A nanobody against a bacterial DsrE family protein

A leucine on a loop near the start of the target chain stood out in this site, with side chains from several parts of the nanobody gathered around it. The target was a bacterial DsrE family protein, or possibly one domain of it. All structures and effects described here came from computation, and none from experiment.

Target sequence: MISLFLFFILPSFSFAQTSKNLTTASPKDTLVVLWTSGDVEVAEKVALMYTHAAAKNKWFDKVILIVWGPSANLLANNEKLQEKIKSMIADGIHVQACIVCANSYGVAGKLKELDIEVLGMGKPLTAYLKKGYSQLTF

Starting nanobody: QVQLQESGGGLVEAGGSLRLSCLGSGLISRVHAVGWFRQAPGKEREFVASILWIGGRTNYADSVKGRFTISRDNAKNTVYLQMSSLKPEDTAVYYCAGETPLLDLVWGQGTQVTVSS

Modelled complex:
Amino acid sequence: MISLFLFFILPSFSFAQTSKNLTTASPKDTLVVLWTSGDVEVAEKVALMYTHAAAKNKWFDKVILIVWGPSANLLANNEKLQEKIKSMIADGIHVQACIVCANSYGVAGKLKELDIEVLGMGKPLTAYLKKGYSQLTF
Amino acid sequence: QVQLQESGGGLVEAGGSLRLSCLGSGLISRVHAVGWFRQAPGKEREFVASILWIGGRTNYADSVKGRFTISRDNAKNTVYLQMSSLKPEDTAVYYCAGETPLLDLVWGQGTQVTVSS
């Protein structure tokens, strides 16, 4: 004869400030494109073409392009791609570049002139991935 | 870093209209959404309206639906709040906020709106 009293304590949720995002999108509605290749054909035919189309056609609510590696040097030295990047920014794409990589090519100043946010990218990219954002690498 | 600056506040009669502007220094495209909040004296800051930077999808607090319109001009790096049919209870400091990719808010300094009866 064993009497078992189970006390279920419901967790009390204190009403902390419930900051909602300004948007109601799921994490999958944010696209992060990591553009690394220094190949101009990859840039023109795939990486920048898809990224720009995704924003213009509203396939994603938010689009981030990260210029990291040989792509930084390619972009800084190619006026056609620079004009493409300007139009992508005008269409609301957030363009970022890794400062360490940009400095190693000596192009950080040029990328800033293109209105690219130049910063340490390790922590931001890690946070994007942990938030579950959609990701492509070229 | 994005910095936001509000303008267009002032004194307006009840039933009147006012347009607020939120200018992003450099690149408002670095925030993914822009919103307006307001704070009346002795009250908590409350959401008013928001707009996605890419798709332009909008959201409004129930208290302003049909009276306020949020819009953007990407070429000018500017977001607008058109306020119509203003009431004395709309009197507040209005703040522009930008949502970063990390879902933090970047705040402007605020602009006073005063609606007289």

Residues are numbered sequentially along each chain, not by an antibody scheme. The leucine was target L22, and the site continued across strands bearing K62, I64, H94 and E117 to a helix bearing Y128 and K131. Every swap was made in the binder, on the best design so far, and judged against that design.

The first variant combined L102W and L105W in CDR3, where the leucines had rested on target Y128 and K131 and on target L22, respectively. Binding was predicted to weaken greatly, and no reliable pose emerged. The indole rings may have been too bulky, though neither could be blamed alone.

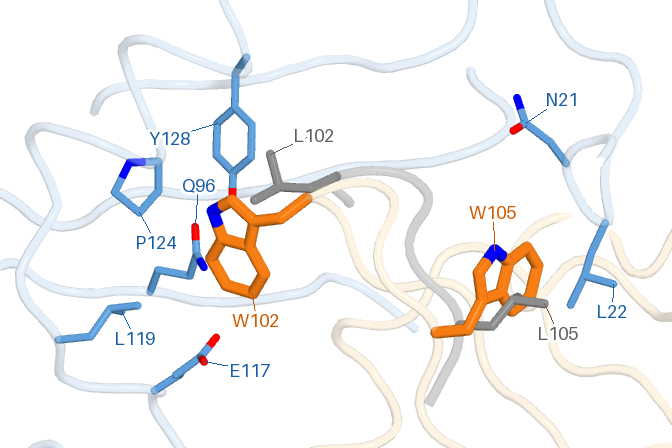
L102W and L105W laid onto the earlier pose near target L22 and Y128, with old side chains gray, new ones orange and target residues blue. The close-ups each come from a single predicted structure, whose polar contacts are dashed; a bond that most other predictions lack is treated as absent in the text.

L27A shortened a CDR1 leucine that lay against target D115. The predicted weakening was large, and the model could not place the binder with confidence. Losing so much nonpolar surface may have unsettled the contact or the loop itself.

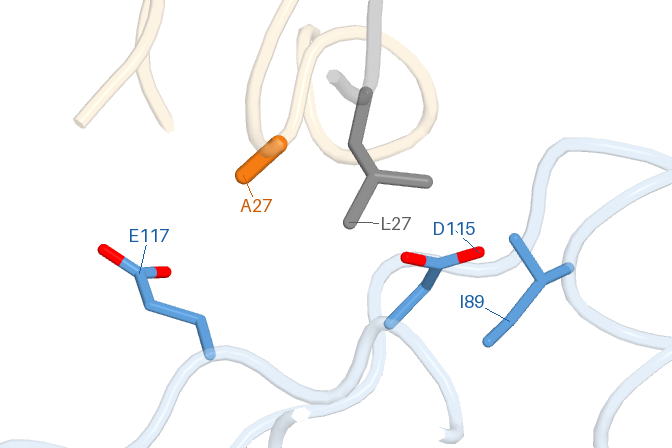
L27A laid onto the earlier pose beside target I89, D115 and E117.

L27I replaced the same leucine, the one touching target D115, with its isomer. Predicted binding was essentially unchanged, so the starting design was retained. Isoleucine kept that contact, while binder H32 gained a hydrogen bond to target H94 and binder R57 a salt bridge to target D29. Size seemed to matter more here than branching.

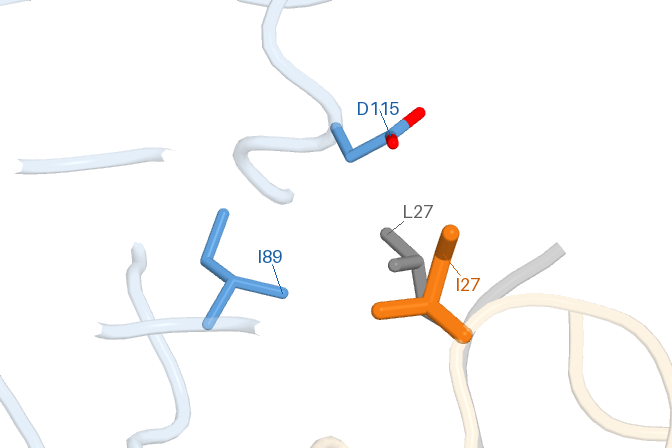
L27I beside target I89 and D115.

R30H and I54K came together. In CDR1, R30 had touched target H94 and E117, with a backbone hydrogen bond to H94; in CDR2, I54 had nestled among target A55, D61, K62, V63 and G92. The pair was predicted to weaken binding sharply and gave no trustworthy pose. Burying a lysine could have been costly, but so could losing the arginine.

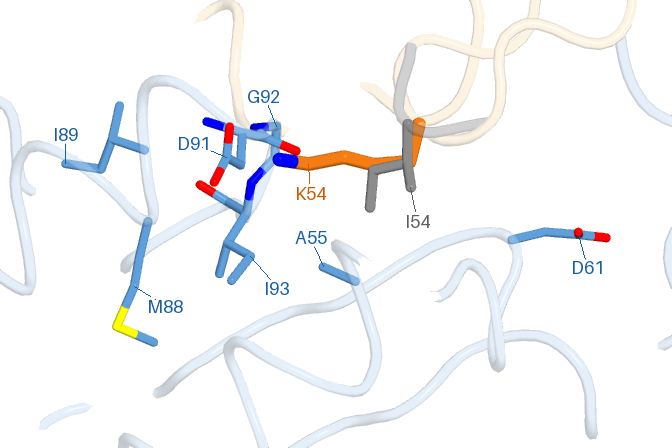
I54K laid onto the earlier pose among target A55, D61 and G92.

The next variant paired W53S in CDR2 with E99R in CDR3. W53 had only grazed target G92, whereas E99 had touched target N21 and L22, hydrogen-bonded to the L22 backbone and formed a salt bridge with target K62. Binding was predicted to strengthen, and both swaps were carried forward. In a shifted pose, R99 hydrogen-bonded to target S19 and lay along L22 and T23, while S53 made only glancing contacts. The backbones of binder S29 and V31 now bonded to target K62. Arginine's reach or the removal of a little-used ring may have allowed this reseating.

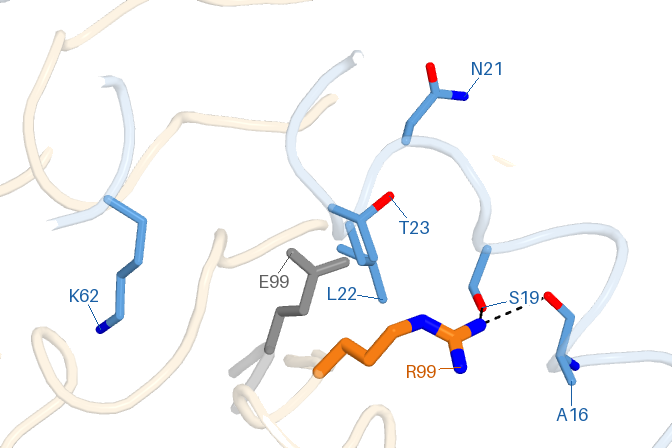
E99R with target S19, L22, T23 and K62.

R30K and A33P altered CDR1, where R30 touched target H94 and E117 and bonded to the D115 backbone, and A33 met target L22. A severe weakening was predicted, with no dependable pose. Lysine keeps the charge but offers fewer hydrogen bonds, and proline restricts the backbone; either might have been responsible.

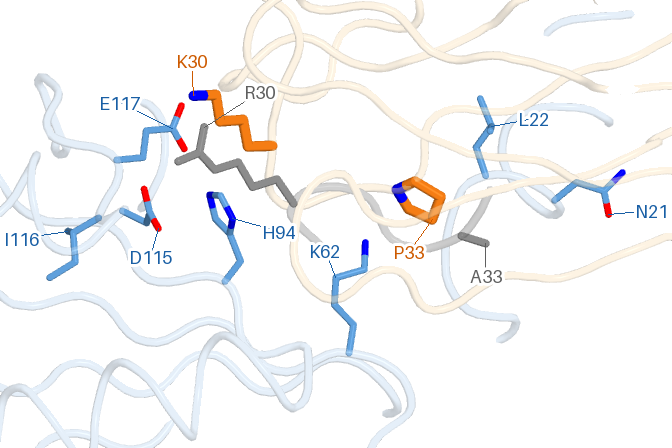
R30K and A33P near target L22, H94, D115 and E117.

P101L and L103D changed CDR3. P101 had sat on target I64, H94 and Y128, with a backbone hydrogen bond to Y133, and L103 had leaned on target K131. Together they were predicted to strengthen binding, and both joined the best design so far. As the pose shifted, L101 kept the proline's contacts and added a backbone bond to target K62. D103 touched target T24 and formed a salt bridge with K62, and binder R30 gained one with target E117. Leucine plausibly suited the nonpolar patch, while aspartate gave K62 the acidic partner it had lost with binder E99, but their shares were not separated.

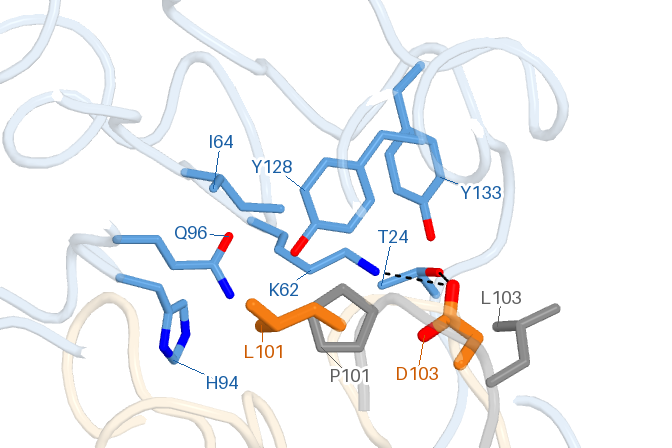
P101L and L103D with target T24, K62, I64, H94 and Y128.

R30V and D103T replaced the binder's salt-bridge partners for target E117 and K62, respectively. Predicted binding became much weaker, and no convincing pose was found. Neither new side chain is charged, so the loss of one or both ion pairs was a likely cause.

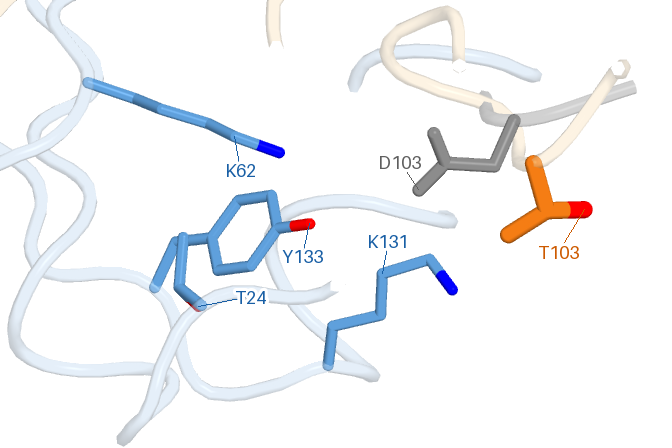
D103T near target T24, K62 and K131.

Another variant joined I28V, at a CDR1 position without steady target contact, to L101N, where leucine covered target I64, H94 and Y128. This was predicted to weaken binding. N101 kept both backbone bonds and added a hydrogen bond to target H94, but no longer reached Y128. The polar bond may have been poor compensation for nonpolar contact, although the valine could also have contributed.

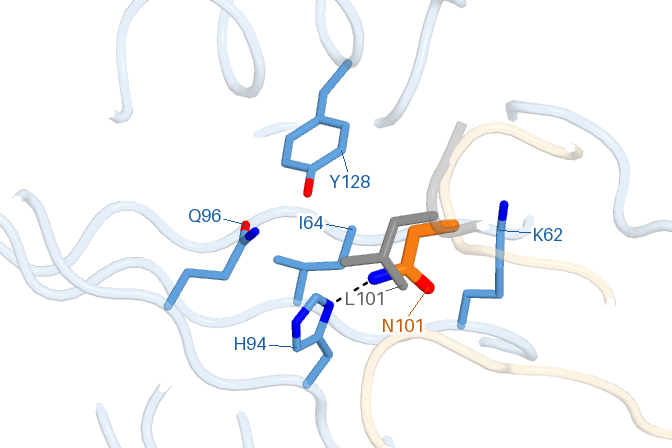
L101N with target K62, I64, H94 and Y128.

S50D changed a CDR2 serine that hydrogen-bonded to the backbone of target N21. The swap was predicted to strengthen binding and was kept. D50 lay against target L22 and bonded to both the backbone and side chain of T23, whose amide and hydroxyl are natural donors for a carboxylate. The pose shifted too: binder L27 and I28 settled on target L119, and the binder S29 backbone bonded to target E117, though binder R30 lost its salt bridge. A firmer hold on the target loop probably helped.

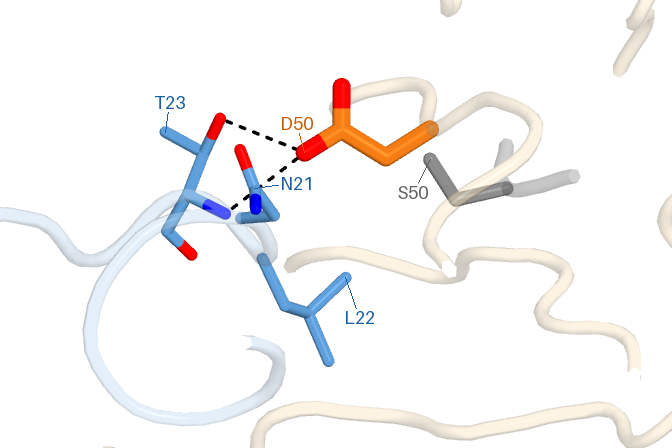
S50D beside target N21, L22 and T23.

L102F was then combined with D103S. L102 had rested on target A127, Y128 and K131, with a backbone bond to K131, and D103 had touched target T24 and paired with K62. The prediction was for far weaker binding, without a credible pose. Added bulk, lost charge or both could have disturbed CDR3.

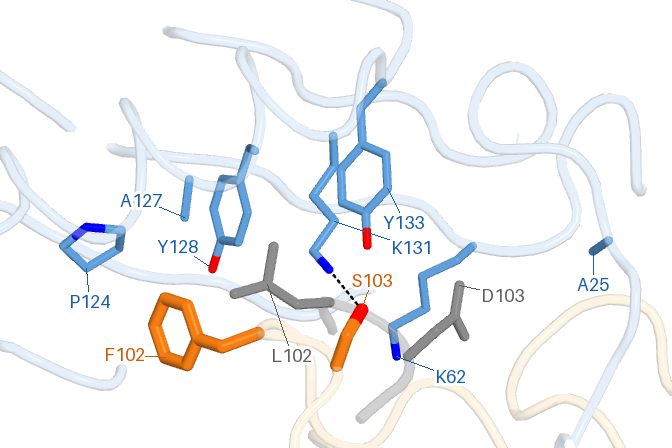
L102F and D103S near target K62, A127, Y128 and K131.

R57N and N59D replaced two CDR2 residues that only brushed target T23. They were predicted to weaken binding. N57 hydrogen-bonded to target K58, and D59 was in faint contact with target K20. These contacts did not explain the decline.

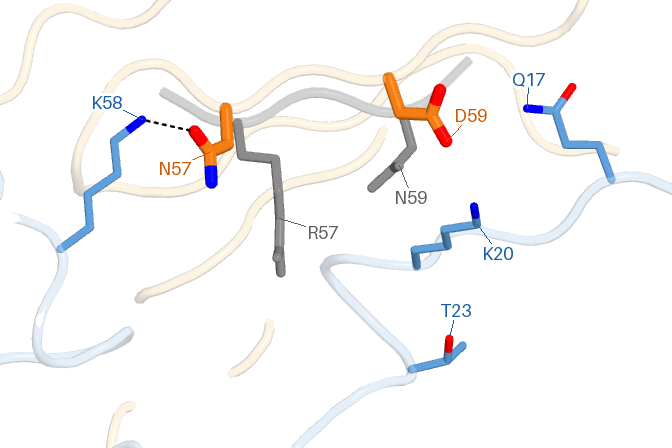
R57N and N59D near target K20, T23 and K58.

L27K and A33P changed the CDR1 residues resting on target L119 and L22, respectively. Binding was predicted to weaken substantially. The binder adopted a different pose, in which P33 touched target N21 and L22 while K27 found no steady partner. Lysine seemed a poor match for a nonpolar contact, but the proline might equally have redirected the loop.

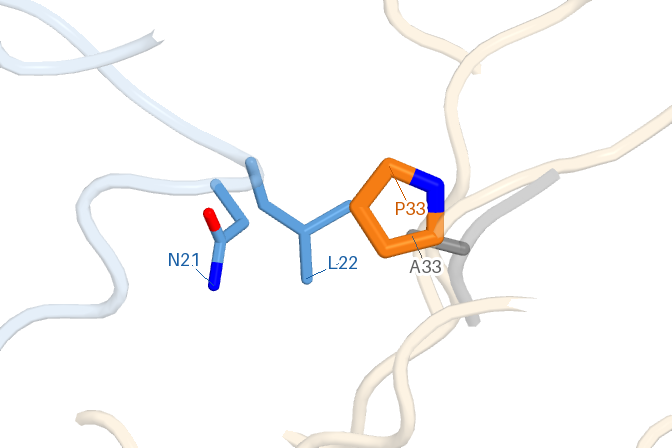
A33P near target N21 and L22, with the old binder laid onto the new pose.

A97V enlarged a residue at the base of CDR3 that scarcely met target L22. This was predicted to weaken binding heavily. V97 remained just as marginal a contact, yet binder L27 and I28 left target L119, and the bond from the binder S29 backbone to target E117 disappeared. The branched side chain may have crowded the nanobody's own structure and displaced CDR1.

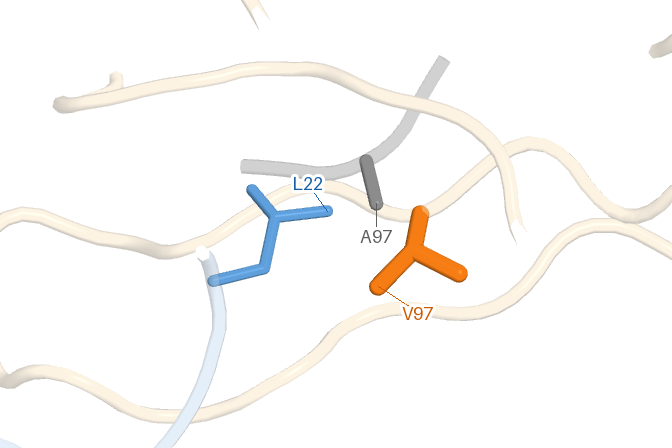
A97V near target L22.

L102F was also tried alone, replacing the leucine on target A127, Y128 and K131. Again, a large weakening was predicted. F102 kept the backbone bond to K131, but its packing moved from K131 toward target P124. Binder R30 regained its salt bridge, while the CDR1 contacts with target L119 were lost. The ring probably fitted this helix only by repositioning the binder, consistent with the earlier tryptophan variant.

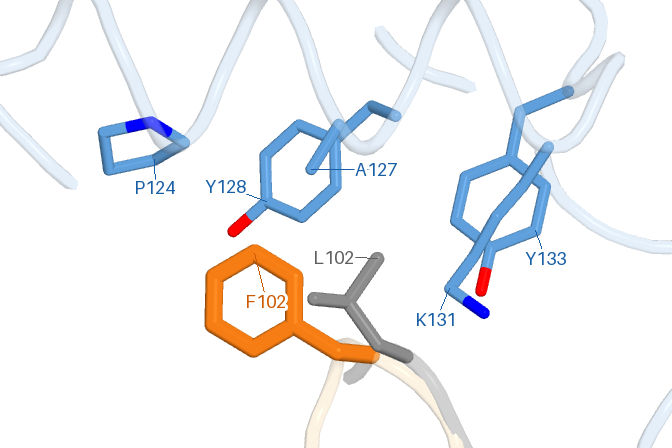
L102F with target P124, A127, Y128 and K131.

I54L moved a single branch in the side chain lodged among target A55, K62, V63 and G92. Predicted binding weakened markedly. L54 touched target A55, D61 and G92 but no longer K62 or V63, and binder L27, S53 and N74 lost their packing on target L119, G92 and A90, respectively. This pocket apparently depended on shape as well as hydrophobicity.

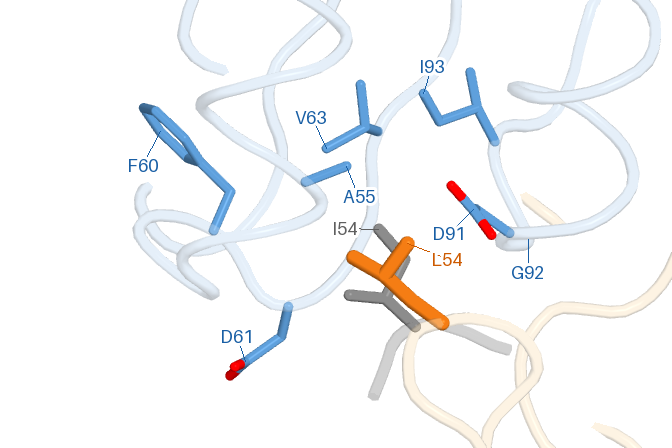
I54L among target A55, D61, V63 and G92.

H32N and I54D replaced the CDR1 histidine lying on target K62 and that same pocket isoleucine. The variant was predicted to weaken binding drastically, and its placement was uncertain. Aspartate would be expensive to bury, especially near target D61, though the loss of the histidine may also have mattered.

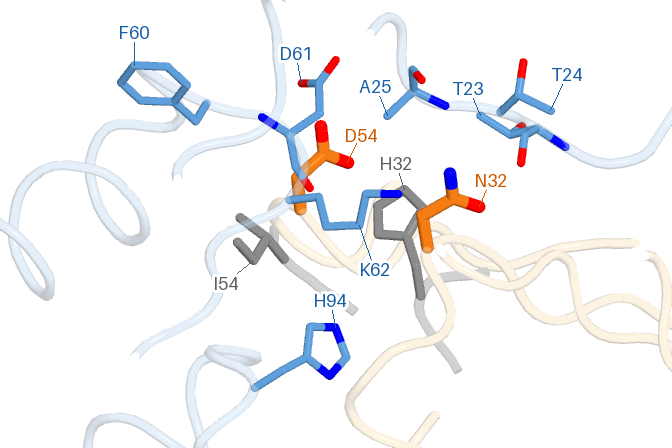
H32N and I54D laid onto the earlier pose near target D61, K62 and H94.

R30G and L52R came as a pair. R30 had lain on target E117 and bonded to it through the backbone, while L52 in CDR2 had touched target T23. Much weaker binding was predicted. The pose shifted, G30 had no steady contact, R52 only skimmed target S14 and I89, and CDR1 left target L119. Glycine may have loosened the loop, or arginine may not have fitted beside T23.

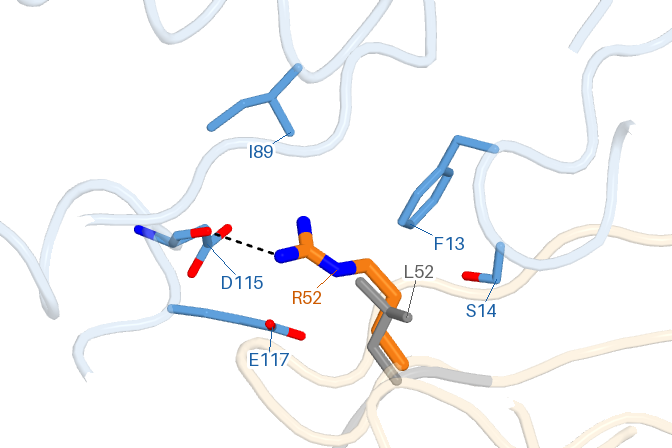
L52R near target S14 and I89, with the old binder laid onto the new pose.

The best design overall carried S50D, W53S, E99R, P101L and L103D. It had a confidently modelled interface and was predicted to bind far more strongly than the start.

Final nanobody: QVQLQESGGGLVEAGGSLRLSCLGSGLISRVHAVGWFRQAPGKEREFVADILSIGGRTNYADSVKGRFTISRDNAKNTVYLQMSSLKPEDTAVYYCAGRTLLDDLVWGQGTQVTVSS

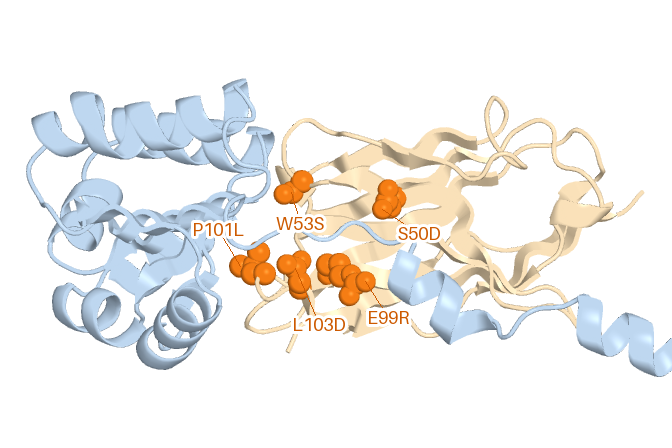
The final complex, with the target pale blue, the binder pale orange and side chains that differ from the start as orange spheres.

Against this target, the predictions favored enclosing target L22 with binder A33, F37, R99 and L105, with an aspartate at binder position 50 to accept hydrogen bonds from target T23. They favored isoleucine specifically at binder position 54, among target A55, K62, V63 and G92. In CDR3, the preferred combination was leucine at 101 over target I64, H94 and Y128, leucine at 102 against the A127 to K131 helix, and aspartate at 103 facing target K62. In CDR1, it was a sizeable aliphatic residue at 27, finally resting on target L119, with S29 and R30 bonding to target E117. The support for R99, L101, D103, R30 and the small S53 came only from paired swaps.

The predictions argued against alanine at binder position 27, leucine at 54, valine at 97 and an aromatic ring at 102. Less directly, they disfavored charge at 54, proline at 33, and giving up R30 or D103. New local contacts were seldom worth having when they came with the loss of CDR1's hold on target E117 and L119.